# Side-chain swaps in a minibinder against a PIN domain nuclease

The target is the PIN domain nuclease of a toxin-antitoxin system from Cytophagales.

Target sequence: MKGYLLDAHIFLNAYSKPEKISRKITRIIMGSSPKYISAISLIEIAQLFETKPKEIKATAPLSTFIDQALSDLQVQVLAITTDHAQRFYEIQLVEEHRDPFDRIIIAQAASTGFTVLSDDRKFAHYPISLLSNRD

Starting binder sequence: SEEEEKEEDDEIVGNMLQYQFEVLRSYPNLTPEQKALLAKVQALIDAGADGYAEAKRLARQLFQSIEAQ

Backbone model:
């Protein structure tokens, strides 16, 4: 099944700062294709709530905000499976790419074939489908 | 409080819907039926939070109509 895997920043901006999201990605979000966010990105969002709350415009509790955004954007949480763990184990990261959360997202994209929605250019170094706001 | 959370959520949803409306409005060659749906979506957004659920549903219906062409 074709689908999309949003990184934490695309997910947050699509909901709370939609003007930062390209028309192309907005059309994907409005469309009927399945859309996901990694379970590991929920942890990244929690870190952003703690360290950079202005970027997410949040005054609500974390869980309330996430549940509403998932519902309003029609995004489902992609759990981490054994196939994702196998891919994580197999992936050779480029030397300058040390973000462990990115390694999970790459593994999930490789396992599912989902197109990653992200502005992080480091994803372009891996054999996965990537779409950014610049495209 | 629950009232403050709801008001913040409503503002976020309203802003998201307004941006989605602008994306829909930018499509060329909308049919008269699609233009009528577009006007209805804007009216529901303008009516405030009570209209947002229906505005979201109609915006998706309108987008699906556009993509079917």
């Amino acid at each position: 099944m074709k689908g999309y895997l949003l990184d934490a920043h695309i997910f947050l901006n699509a909901y709370s700062k939609p003007e930062k999201i390209s028309r192309k990605i907005t059309r994907i979000i409005m469309g009927s294709s399945p859309k996901y966010i990694s379970a590991i990105s929920l942890i990244e969002i929690a870190q952003l709530f703690e360290t950079k709350p202005k970027e997410i415009k949040a005054t609500a509790p974390l869980s309330t905000f996430i549940d509403q955004a998932l519902s309003d954007l029609q995004v489902q949480v992609l759990a981490i499976t054994t196939d994702h763990a196998q891919r994580f184990y197999e992936i050779q990261l480029v030397e300058e790419h040390r973000d462990p959360f990115d390694r999970i997202i790459i593994a999930q994209a490789a396992s599912t074939g989902f197109t990653v929605l992200s502005d992080d250019r480091k994803f372009a170094h891996y054999p996965i489908s990537l779409l950014s706001n610049r495209d | 409080s629950e009232e403050e959370e709801k008001e913040e959520d409503d503002e976020i949803v309203g802003n998201m819907l307004q941006y989605q409306f602008e994306v829909l409005r930018s499509y060329p060659n909308l049919t008269p039926e699609q233009k009528a749906l577009l006007a209805k979506v804007q009216a529901l957004i303008d009516a405030g939070a009570d209209g947002y659920a229906e505005a979201k549903r109609l915006a998706r219906q309108l987008f699906q109509s556009i993509e079917a062409q």

Nothing here is measured in an assay; all structures and effects on binding are a model's predictions.

Variant 1. Y19E renders the binder less sticky toward the target in the prediction. On the binder's first helix, Y19 lies against target P18, E19 and T26 and hydrogen-bonds to the backbone of target I21. Glutamate keeps only the P18 and E19 contacts, and its charge may sit poorly beside the target's glutamate. New contacts by binder K56 and R60 do not compensate, and the starting design remains the running best.

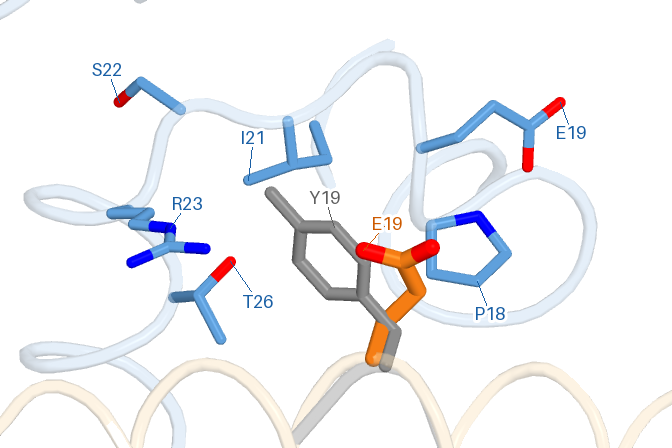
Y19E near target P18, E19, I21 and T26, with the old side chain gray, the new one orange and target residues blue. Here and below, any dashes link polar atoms that lie close in one sampled model; the description keeps to bonds found in a majority of the models.

Variant 2. Set against the running best, F63E has far inferior predicted binding. Binder F63, on the third helix, rests against target R27, M30 and G31. The variant cannot be placed reliably on the target, so its contacts are unknown; a charge beside the nonpolar M30 is a plausible cause.

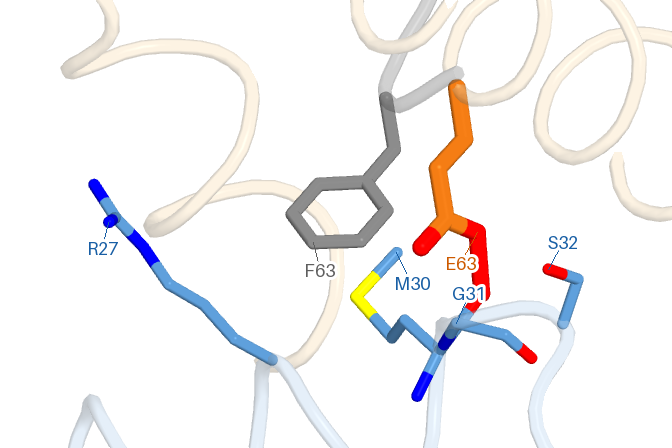
F63E with target R27, M30, G31 and S32.

Variant 3. As a result of L24K, much predicted affinity is lost. Binder L24 touches target M30 from the first helix, and with lysine the model finds no dependable binding arrangement. This again suggests that the surface around M30 tolerates charge poorly.

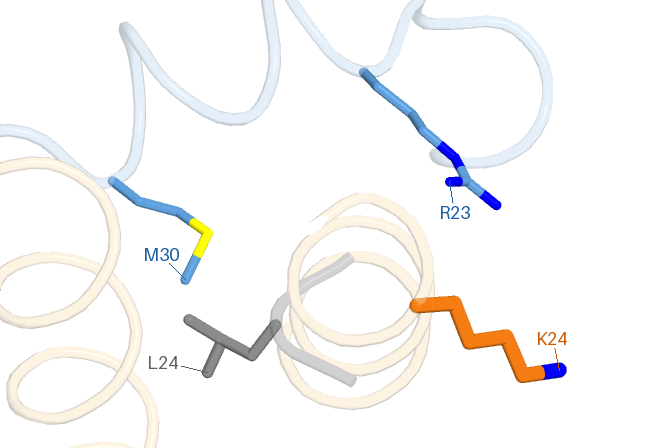
L24K, laid onto the earlier design's pose, with target R23 and M30.

Variant 4. The binder is modified through Y19V, and its computed affinity holds about steady. Of the tyrosine's partners, valine retains only target P18. Binder V23 gains contact with target M30, while binder S26 loses its hydrogen bond to target R23. The tyrosine's contacts therefore seem dispensable, but the swap offers no advantage and is not kept.

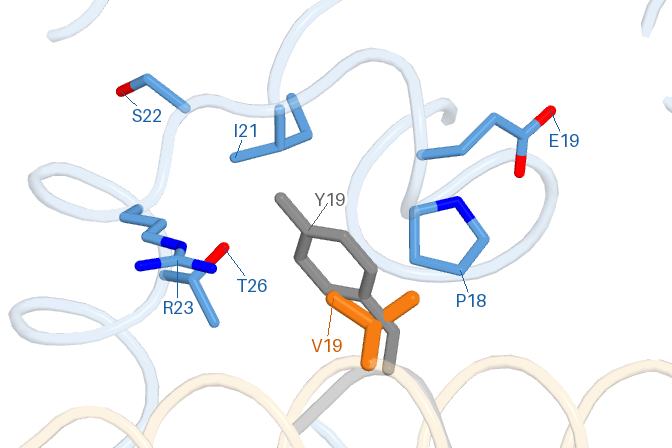
Y19V with target P18, E19, I21 and T26.

Variant 5. In the model, E5M leaves the binder about as sticky as before. Binder E5, early in the first helix, only grazes target P61, whereas methionine lies along the target loop at T59, A60 and P61. The added contact brings no evident benefit, and the running best is unchanged.

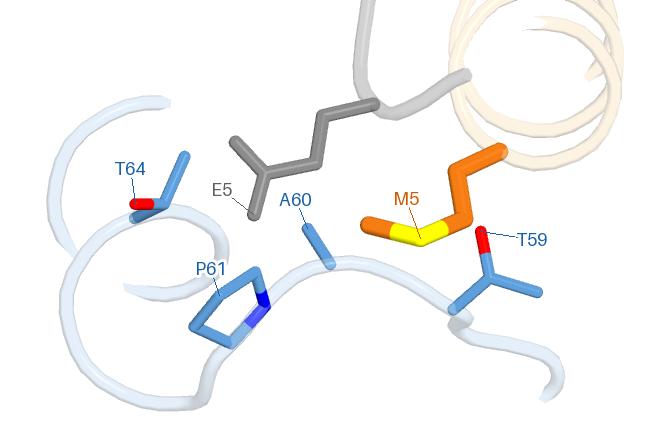
E5M with target T59, A60 and P61.

Variant 6. The Y19L variant is compared with the running best, and its predicted binding is inferior. Leucine touches target P18 and E19 but gives up T26 and the hydrogen bond to I21. Valine loses these too without penalty, so the missing contacts alone do not explain the result.

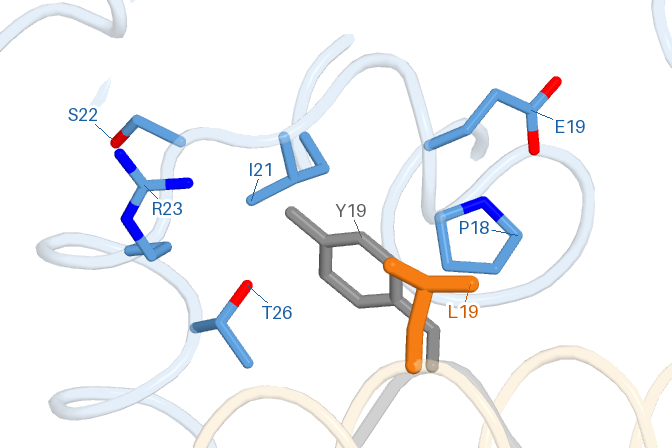
Y19L with target P18, E19, I21 and T26.

Variant 7. With R60V, modelled affinity is lost. From the third helix, binder R60 hydrogen-bonds to target Q74 and the backbone of target M30, despite the like charge of target K35 nearby. Valine scarcely reaches Q74. A long hydrogen-bond donor appears to be worth more here than relief from that repulsion.

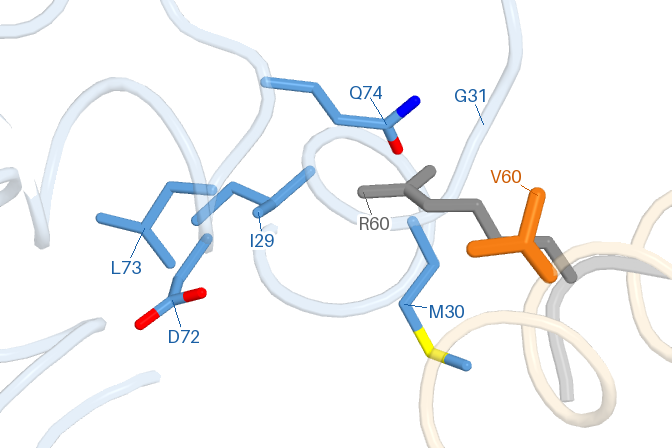
R60V with target I29, M30, D72 and Q74.

Variant 8. When the binder is altered by Y27D, its predicted affinity stays roughly level. Binder Y27, in a loop, leans on target R27 and hydrogen-bonds to it. Aspartate forms a salt bridge with the same arginine, apparently an even trade, and the swap is not carried forward.

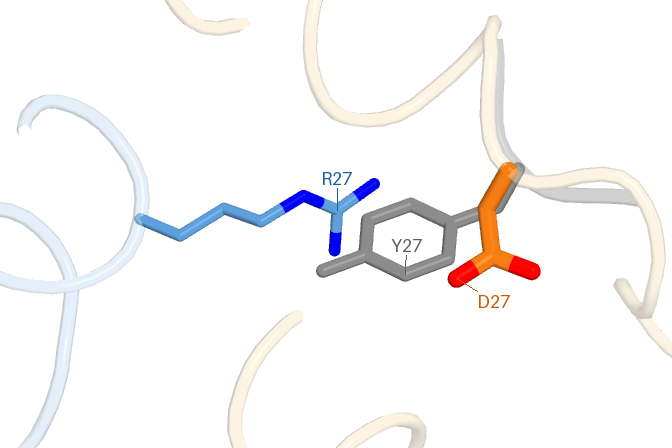
Y27D with target R27.

Variant 9. Y19I is predicted to make the binder less sticky. Like leucine, isoleucine keeps target P18 and E19 while losing T26 and I21. Binder V23 gains target M30, as it does in Y19V, so the contacts do not clearly show why valine fares better. Y19 stays.

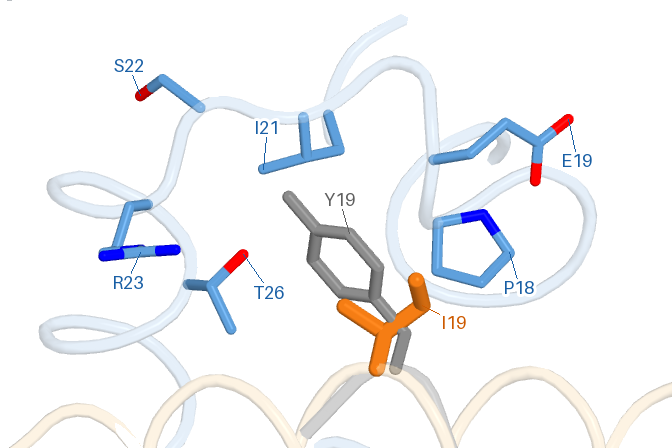
Y19I with target P18, E19, I21 and T26.

Variant 10. Set beside the running best, L24V is about indistinguishable in computed binding. Valine preserves the leucine's contact with target M30. Taken with L24K, this suggests that nonpolar character matters more here than exact size. L24 is retained.

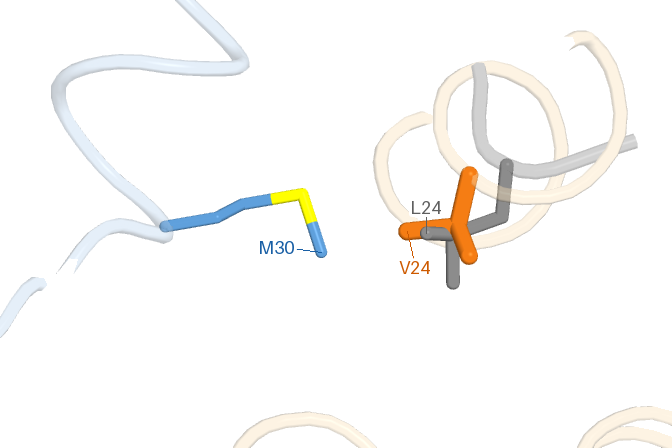
L24V with target M30.

Variant 11. As a result of D9M, a great deal of predicted affinity is gained. Binder D9, on the first helix, merely brushes target Q68. Methionine settles against target Y15, A60, F65 and Q68, and binder V13 now meets Y15 as well. A flexible nonpolar chain probably suits this partly aromatic patch much better than a short, charged one. The variant becomes the running best.

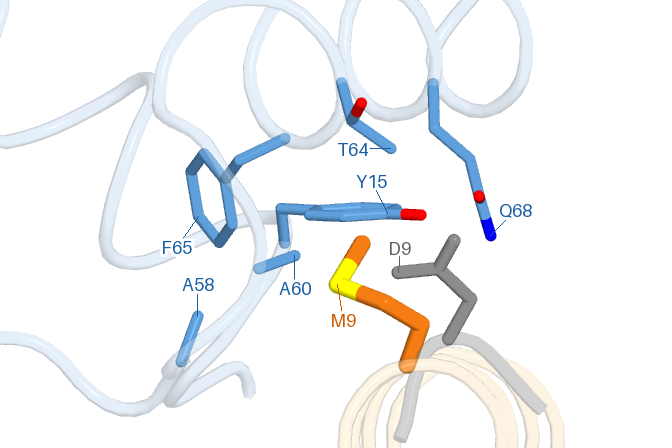
D9M with target Y15, A60, F65 and Q68.

Variant 12. The binder is further modified through F21A, and its modelled affinity rises. Neither side chain at this first-helix position makes lasting contact with the target, so the effect is presumably indirect. Hydrogen bonds appear between binder S26 and target R27 and between binder E67 and target S32, perhaps through a small shift of the helices. The running best now carries D9M/F21A.

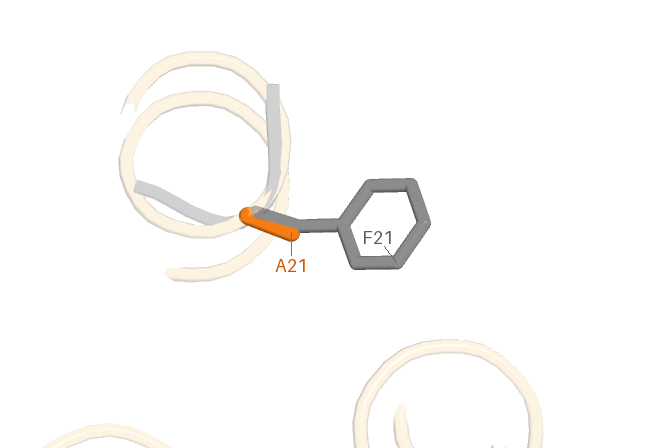
F21A, with no target residue close enough to be drawn.

Variant 13. Q20K renders the binder less sticky in the model. Binder Q20, on the first helix, touches target M30. Lysine keeps that contact and adds a hydrogen bond to the backbone of target D72, but binder R60 loses the bond it makes there in the running best. The two positive side chains may compete for one site. Q20 stays.

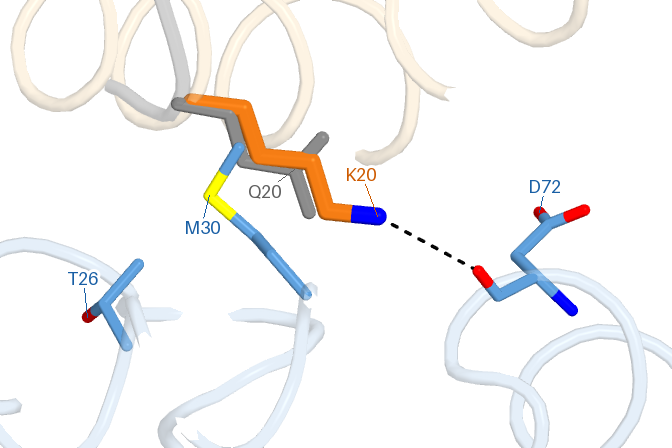
Q20K with target T26, M30 and D72.

Variant 14. The Y27F/F63A variant is set against the running best, and its predicted binding is superior. Both binder positions lose contact with target R27, while A63 still touches target M30 and binder Q64 gains target S32. Less bulk might let the third helix settle closer, but neither swap is tested alone, so neither can take the credit. Both join the running best.

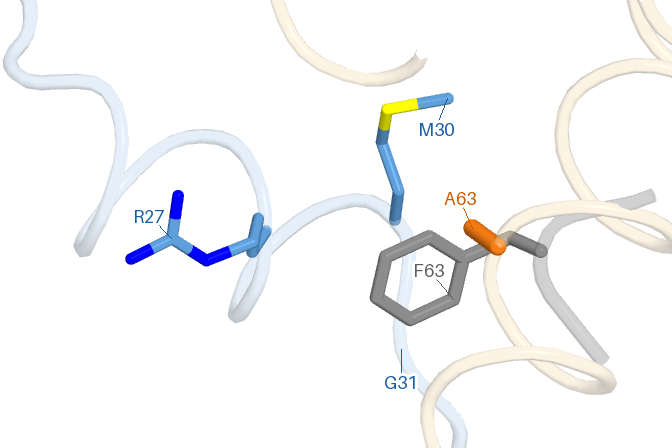
F63A with target R27, M30 and G31.

Variant 15. With E5V, computed affinity is neither appreciably gained nor lost. In the running best, binder E5 already rests on target A60, and valine does the same. As with E5M, a nonpolar side chain seems to add little here, and the swap is not kept.

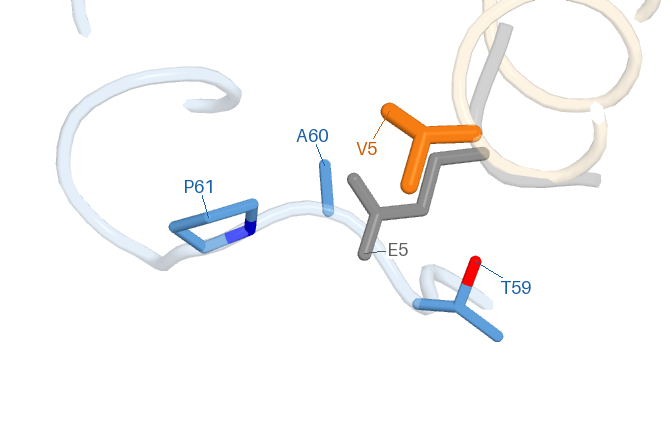
E5V with target T59, A60 and P61.

Variant 16. The binder is changed through E11K/N15D, and its predicted affinity holds about steady. On the first helix, position 11 has no persistent target contact before or after, and position 15 only skims target P18 in either form. Both charge changes probably lie too far toward the margin to matter, and neither is kept.

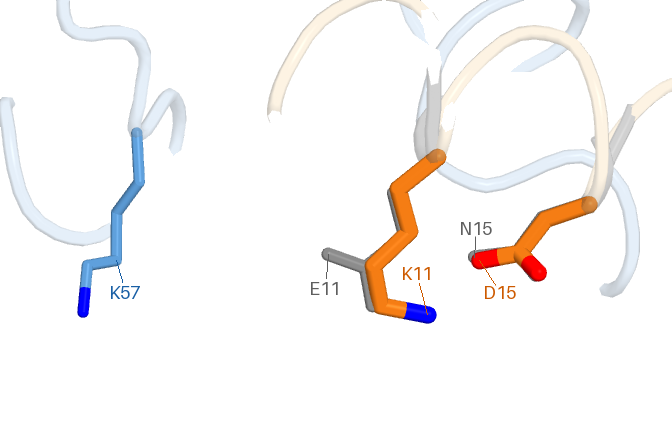
E11K/N15D with target K57.

The best design overall is variant 14, which carries D9M/F21A/Y27F/F63A. Its interface is modelled with confidence, and it is predicted to bind far better than the start.

Final binder sequence: SEEEEKEEMDEIVGNMLQYQAEVLRSFPNLTPEQKALLAKVQALIDAGADGYAEAKRLARQLAQSIEAQ

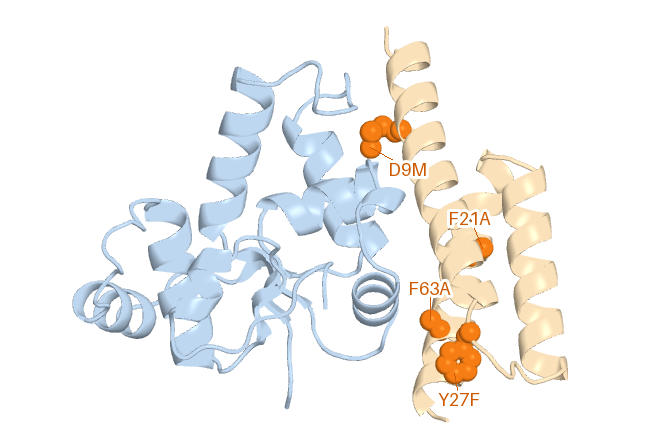
The whole final complex, with the target pale blue, the binder pale orange and the side chains that differ from the start as orange spheres.

Against this target, the predictions favor a binder that covers two patches with nonpolar side chains. Around target Y15, A60 and F65, methionine at binder position 9 gives the largest predicted gain, and binder I12, V13 and M16 also gather on Y15. Target M30 is covered by binder Q20, a leucine or valine at position 24, and A63. Alanine at 63 is favored in combination with F27, and alanine is also preferred to phenylalanine at binder position 21, outside the contact surface. Between the patches, binder V23 lies against target R23, T26 and R27, and binder position 19 does best with tyrosine or valine.

Polar contacts border these patches. The predictions favor arginine at binder position 60, where it bonds to target Q74 and the backbone of I29, M30 and D72. Binder E8, K56 and E67 pair with target T59, D72 and S32 respectively, though no swap tests them. The changes to avoid are charges near target M30 (Q20K, L24K and F63E), shortening binder R60 to valine, and glutamate, leucine or isoleucine at binder position 19. The swaps tried at binder positions 5, 11 and 15 make little predicted difference.